Engineer: The target is a discoidin domain-containing protein from Azospirillum, possibly just one domain of it, with this sequence: MLGFDEMMMGASMTTDAQYWRLFFSGAPYEGASGYVELFEVEFFTTADASGANENSSIYAITASSAYSGFPASNAIDGNTSTTWSTADNSASNSWIAVDFNTLIGSPTRTIRAVAIYPKTTRISPTTYLEASTDNATWLRVATLSPASTQVRQVFTNLQ

The starting design is a 94-residue minibinder: MSEKEAQILFVLIKTAQLLQKDAKKLGLELKIELKKEEPYEIIIEFDEMPEEEALEEFVKIAKEYIKKMKELFKDFIGSIIVKIQGKVYEKISQ

A model of the two together, with the target as the first chain:
């Protein structure tokens, strides 16, 4: 009688994955010849972005490109005086990705909120939160609409 | 520094931090030094011969970290070097 197990599986379905990224769709506000540039990105397992972010658990961080001196790791160093920036002519459909893998504890996270601190016009108005099990094939989890403002912007209840 | 070098360095530092935590859980006392350029090295130093079972488990953990770094960076050239009383006990590559 397998129907009981199916009935008990009515709990909320959320995406839990090792790899997470922000995908900056199209061009940033300043145009295709500009940049995506972030002081900080924060990942939260809480839906309201309460409590500590998960950034200290990030094992590796990569990006589609980086301007010399503005590496992807600047976006998660907790220092709002440093930035990650895309390279010249590389802002369209750019991304920044994190790997939560660890040999001790859970290698996956259920990311439910993010914070993004962009440099004014250097953010894409359509930004996706995406998840992956292999760092190659990505599932869209949420669509974000960052504003062209240089403030910490928090996106909650994403799943 | 290139973006790839920055990515590798980030992982190298994280790995060293995790190895320190793993050692503590195993009751091991060690020091870690990093060579932050190719060929990369995480140098693990024990002042005294550690308890055998704990050392064996630590070496297994270190081998998994090297495997992970090679998976993340396919052209990674680096190793974890375990020294006991100044002498190389094991060099873990690939």
């Amino acid at each position: 009688m397998l129907g009981f197990d199916e009935m008990m599986m009515g709990a909320s379905m959320t995406t839990d994955a090792q790899y997470w990224r922000l995908f900056f769709s199209g061009a940033p506000y300043e145009g295709a010849s500009g940049y995506v540039e972030l002081f900080e990105v924060e990942f939260f397992t809480t839906a309201d972005a309460s409590g500590a972010n998960e950034n200290s658990s990030i094992y590796a961080i990569t990006a589609s490109s980086a301007y010399s001196g503005f590496p992807a790791s600047n976006a998660i160093d907790g220092n709002t005086s440093t930035t990650w920036s895309t390279a010249d002519n590389s802002a369209s459909n750019s991304w920044i990705a994190v790997d939560f893998n660890t040999l001790i504890g859970s290698p996956t996270r259920t990311i439910r909120a993010v914070a993004i601190y962009p440099k004014t016009t250097r953010i894409s108005p359509t930004t996706y939160l995406e998840a992956s099990t292999d760092n190659a094939t990505w599932l869209r989890v949420a669509t974000l609409s960052p504003a062209s403002t240089q403030v910490r912007q928090v996106f909650t209840n994403l799943q | 520094m290139s973006e790839k070098e920055a990515q590798i360095l980030f992982v190298l530092i994280k790995t060293a931090q995790l190895l320190q935590k793993d050692a503590k859980k195993l009751g091991l006392e060690l020091k870690i030094e990093l060579k932050k350029e190719e060929p990369y090295e995480i140098i693990i130093e024990f002042d005294e011969m550690p308890e055998e079972e704990a050392l064996e488990e630590f070496v297994k953990i270190a081998k998994e970290y090297i495997k992970k770094m090679k998976e993340l960076f396919k052209d990674f050239i680096g190793s974890i070097i375990v020294k006991i009383q100044g002498k190389v006990y094991e060099k873990i590559s690939q």

How does it sit?

Analyst: Every structure and binding change here is a computational prediction, not an observation. The binder presents two helices. On helix 1, E3 and Q7 meet the target around P71 and T62, F10 nestles against its I58–I61 stretch, and V11, K14, T15 and L18 gather around its Y59. Helix 2 also reaches Y59, along with the target's D99, N101 and L103.

Engineer: In the first trial, does E64D+L72Y bind more tightly than the start?

Analyst: No, predicted binding is far weaker. Originally, helix 2 rests E64 on the target's L103 and L72 on its Y59. The variant cannot be placed reliably. Aspartate may fall short, or tyrosine may crowd Y59, but the two effects cannot be separated.

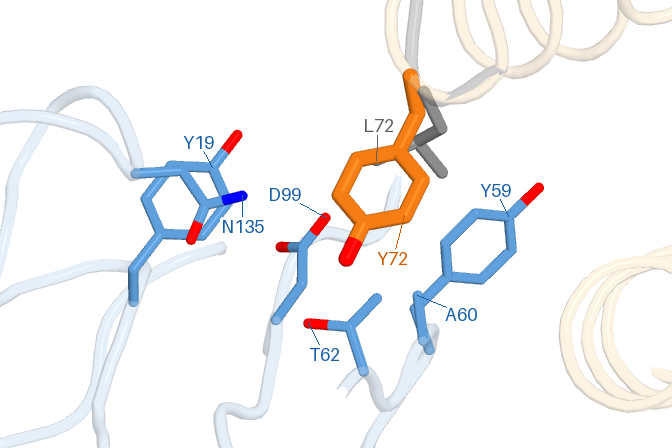
L72Y is overlaid on the earlier pose near target Y59 and D99, with the old side chain gray, the new one orange and target residues blue. Here and below, any dashes link polar atoms that lie close in one sampled model; only those that persist from model to model count as bonds in the text.

Engineer: Could V11T, on helix 1, boost binding?

Analyst: Yes, a boost is predicted. Valine lies against the target's Y59 and A60. Threonine gives up A60 but stays on Y59 and hydrogen bonds to its backbone, while the binder's L18 picks up target T102. A hydroxyl on a similarly sized side chain probably suits that backbone. This variant becomes the incumbent.

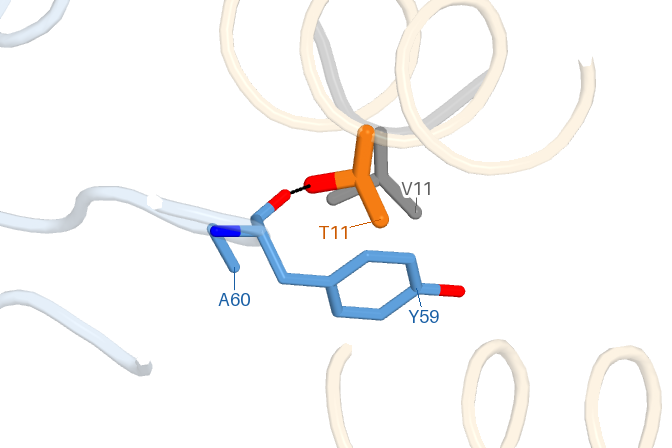
V11T is shown beside target Y59 and A60.

Engineer: Is the binder improved by F10M?

Analyst: It appears not; modelled binding worsens sharply. The helix 1 phenylalanine touches the target's I58, Y59, A60, I61, S73 and I76. With methionine, no dependable pose emerges. A flexible chain may be a poor substitute for a broad, rigid ring.

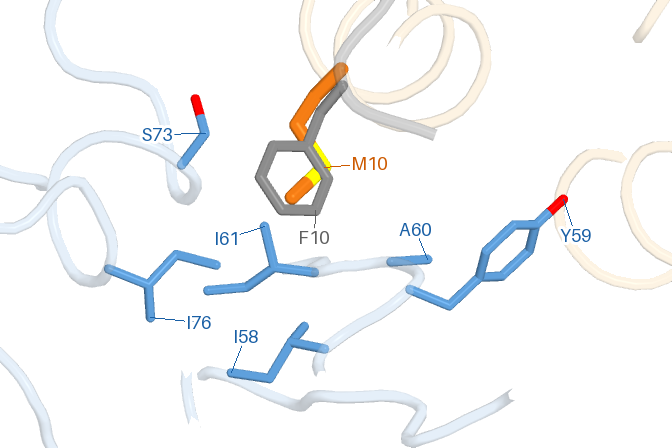
F10M is shown among target I58–I61, S73 and I76.

Engineer: Does E3R+Q7D, early in helix 1, do anything to binding?

Analyst: Yes, it is expected to weaken it greatly. E3 touches the target's A66 and P71 and hydrogen bonds to its A72 backbone; arginine keeps only A66. Position 7 leaves target T62, with aspartate hydrogen bonding to A72 and S73 instead. The binder's F73 takes up T62, and its L18 loses T102. The new bonds apparently do not offset the losses, though neither replacement can be blamed alone.

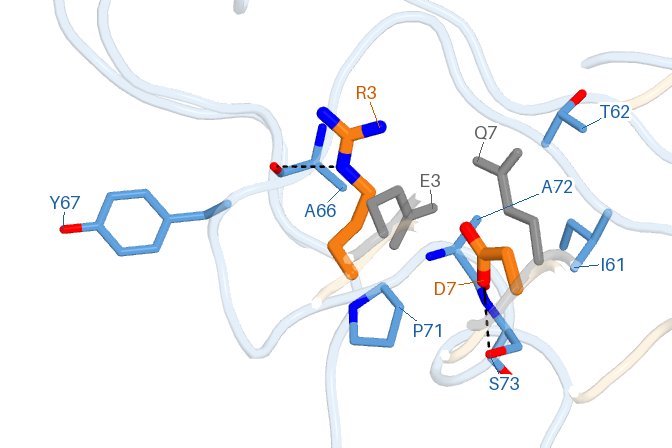
E3R+Q7D is shown near target T62, A66, P71, A72 and S73.

Engineer: Does Q7L+K14Y make the binder stick better?

Analyst: No, it makes predicted binding much worse. In the incumbent, Q7 rests on the target's T62, while K14 lies along its Y59 and hydrogen bonds to its S56 backbone. The variant's placement is too uncertain to show whether lost polarity or added bulk is responsible.

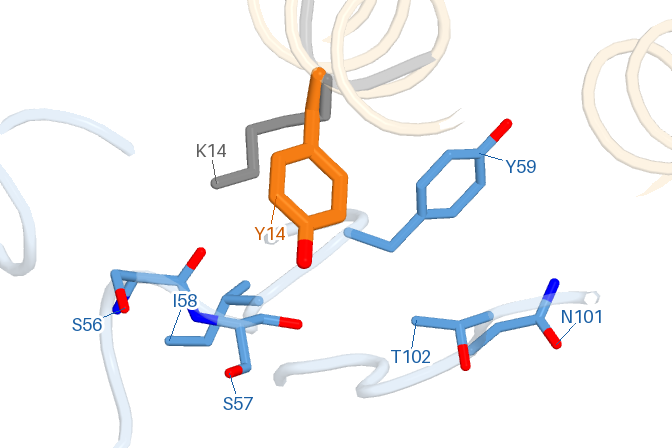
K14Y is overlaid on the earlier pose near target S56, I58 and Y59.

Engineer: Does F10I bind more tightly than the incumbent?

Analyst: No, computed binding is far weaker. The ring's contacts across the target's I58–I61, S73 and I76 give way to an unresolved pose. Isoleucine is hydrophobic too, so that property alone seems insufficient.

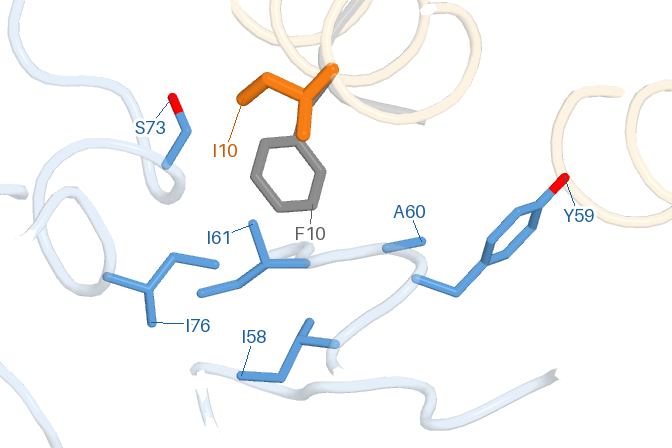
F10I is shown among target I58–I61, S73 and I76.

Engineer: Could F10V boost binding?

Analyst: No, a steep reduction is predicted, again without a trustworthy pose. Valine is smaller still and probably cannot span the target patch that phenylalanine covers.

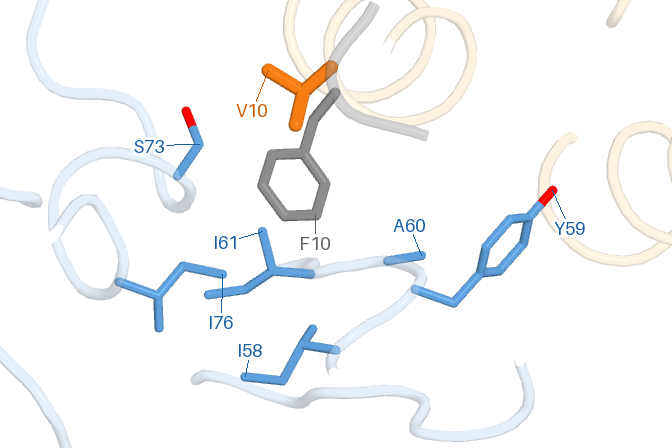
F10V is shown against target I58–I61, S73 and I76.

Engineer: Is the binder improved by Q7I+K68I?

Analyst: It appears not; predicted binding falls heavily. The incumbent's Q7 meets target T62. On helix 2, its K68 forms a salt bridge with the target's D99, hydrogen bonds to Y19 and touches N101. The variant has no credible placement. Isoleucine cannot supply those polar bonds, a plausible cost, although Q7I may contribute.

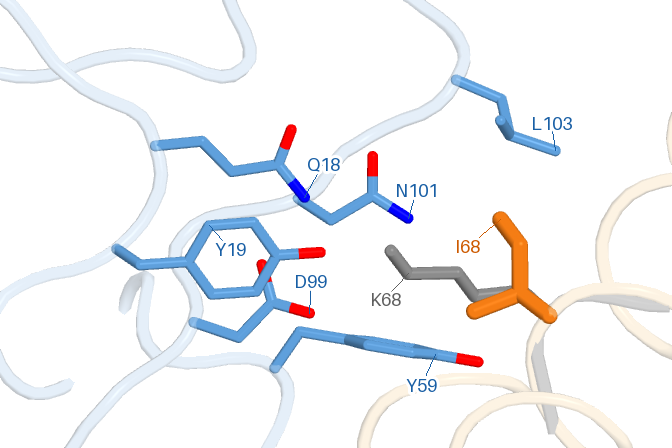
K68I is overlaid on the earlier pose near target Y19, D99 and N101.

Engineer: Does D22E, further along helix 1, do anything?

Analyst: Yes, it strengthens modelled binding greatly. Both aspartate and glutamate touch the target's I104, so the contacts do not explain the gain. Glutamate's extra methylene may fit that hydrophobic side chain better, and glutamate also favors helices more. This is the new incumbent, with T11 retained.

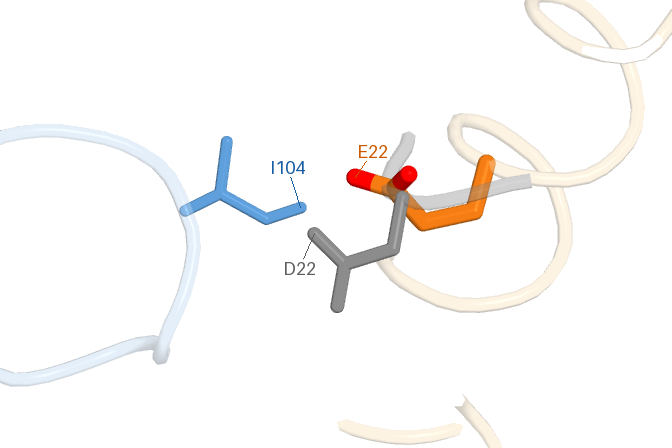
D22E is shown beside target I104.

Engineer: Does K14Y alone make it stick better?

Analyst: No, predicted binding is much worse. Like lysine, tyrosine touches the target's Y59 and hydrogen bonds to its S56 backbone, and it adds I58 and T102. However, the binder's F10 loses I58 and Y59. The new ring seems to gain its contacts at the expense of a more valuable neighbor one turn away.

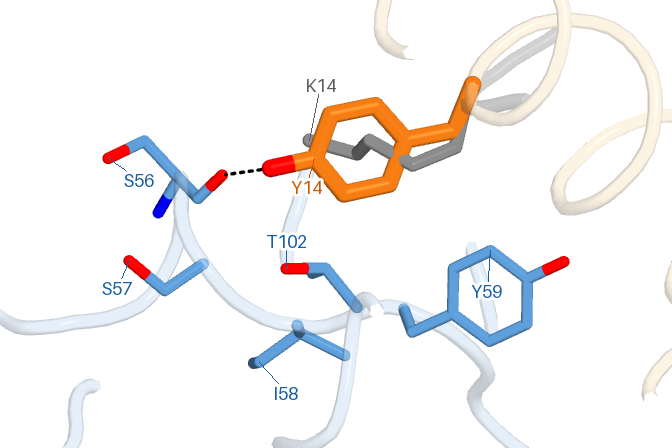
K14Y is shown among target S56, I58, Y59 and T102.

Engineer: Does Y65R, on helix 2, bind more tightly?

Analyst: No, it is expected to bind far more weakly. The incumbent's tyrosine lies against the target's Y59, T102 and L103 and hydrogen bonds to the T102 backbone. Arginine keeps only Y59, with a hydrogen bond to it. The binder's L18 also loses I104, and its K68 loses Y59 and L103. The ring probably helps seat both helices against that loop.

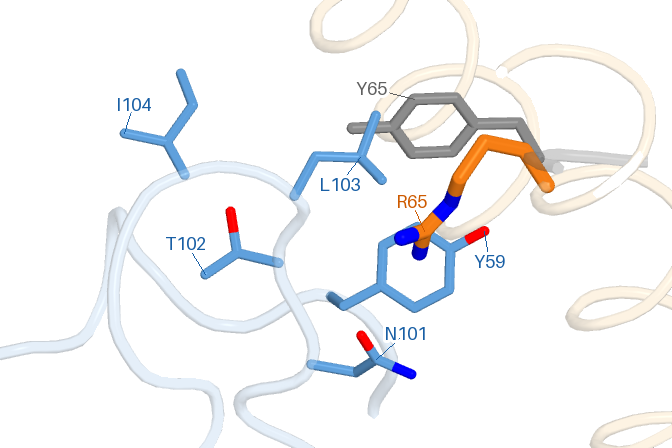
Y65R is shown near target Y59, T102, L103 and I104.

Engineer: Could A6E+L72V boost binding?

Analyst: Yes, the prediction is a boost. Position 6, on helix 1, touches target P71 before and after, and position 72 likewise stays on target Y59. Unchanged partners leave the gain unexplained, and neither replacement can take sole credit. Both join T11 and E22 in the incumbent.

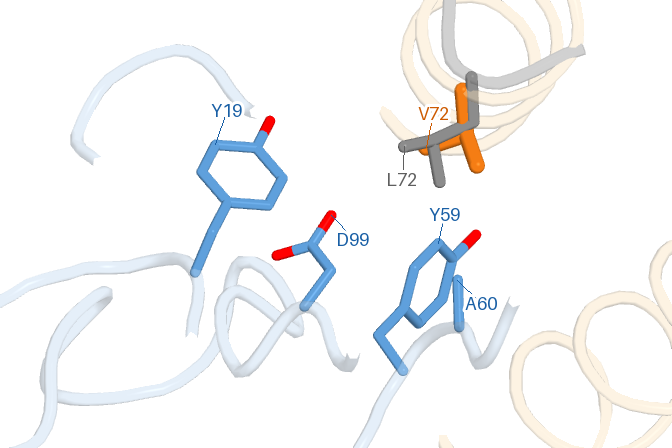
L72V is shown near target Y59, A60 and D99.

Engineer: Is this incumbent improved by F10M?

Analyst: It appears not; computed binding drops sharply. Of phenylalanine's partners on the target, methionine keeps only S73, and the binder's T11 loses its hydrogen bond to the Y59 backbone. That suggests the ring also holds its neighbor in position.

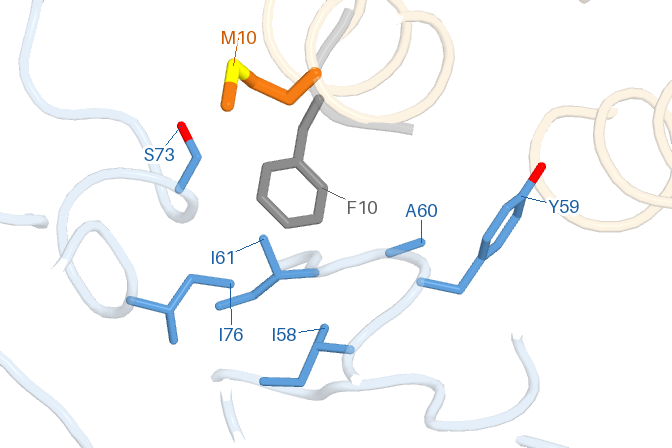
F10M is shown with target I58–I61, S73 and I76.

Engineer: Does E6K do anything to binding?

Analyst: Yes, it weakens predicted binding. Lysine touches the target's P71 just as glutamate does, so the contacts offer no explanation. The charge reversal may matter, but no salt bridge is seen at this position.

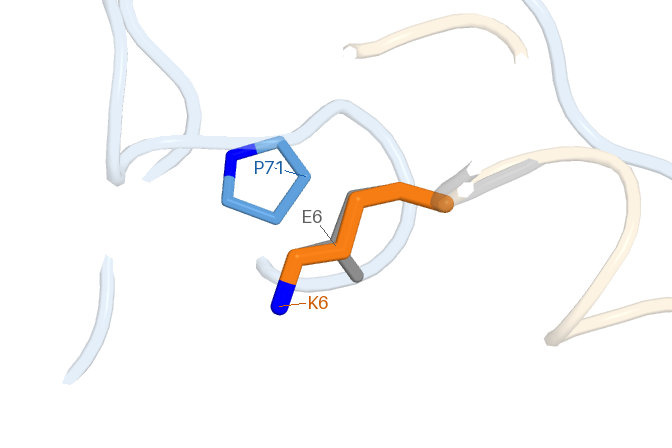
E6K is shown beside target P71.

Engineer: Does E6R+K68E make it stick better?

Analyst: No, it makes modelled binding far worse. The incumbent's E6 rests on target P71. Its K68 touches the target's Y59 and L103, hydrogen bonds to the N101 backbone and pairs with D99. The variant yields no reliable pose. Glutamate would plausibly repel D99, but arginine at position 6 could also hurt, as lysine does.

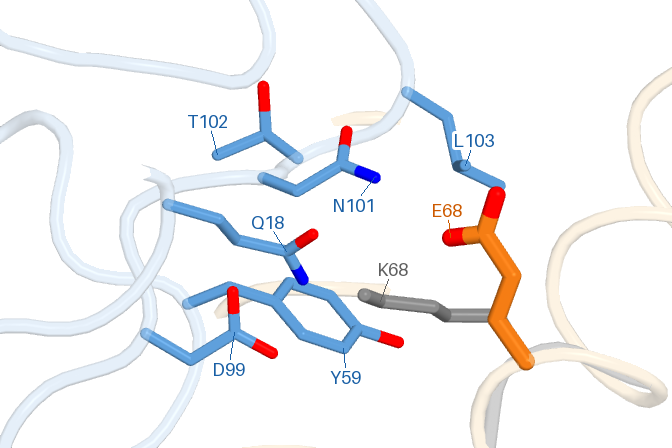
K68E is overlaid on the earlier pose near target Y59, D99, N101 and L103.

Engineer: Which design comes out best overall?

Analyst: The one carrying A6E+V11T+D22E+L72V, which has a confidently modelled interface and is predicted to bind far better than the start: MSEKEEQILFTLIKTAQLLQKEAKKLGLELKIELKKEEPYEIIIEFDEMPEEEALEEFVKIAKEYIKKMKEVFKDFIGSIIVKIQGKVYEKISQ

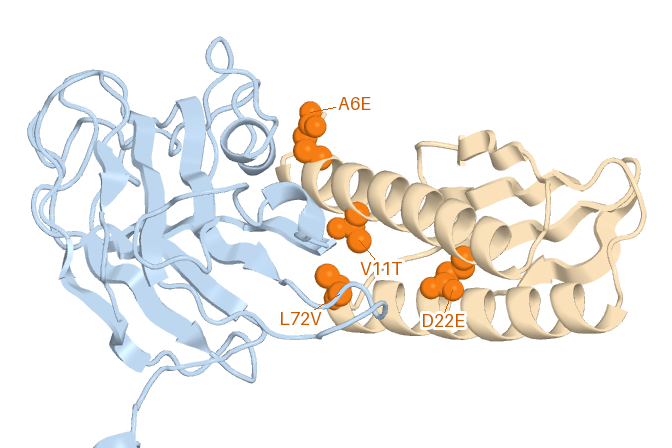
The whole final complex has the target in pale blue and the binder in pale orange, with side chains that differ from the start as orange spheres.

Engineer: What does this target want from a binder?

Analyst: The predictions favor two helices closing around the target's Y59. On helix 1, they favor phenylalanine at 10 across the I58–I61 patch, threonine at 11 bonding to the Y59 backbone, lysine at 14 reaching S56, and glutamate at 22 against I104. On helix 2, they favor tyrosine at 65 against T102 and L103. Lysine at 68 facing D99 also looks worth keeping, as do E3 and Q7, though these change only in paired replacements. Glutamate at 6 and valine at 72 are favored as a pair.

The predictions argue against methionine, isoleucine or valine at 10, tyrosine at 14, arginine at 65 and positive charge at 6. Added contacts are no guarantee of a gain, especially when they cost F10 its hold on the target.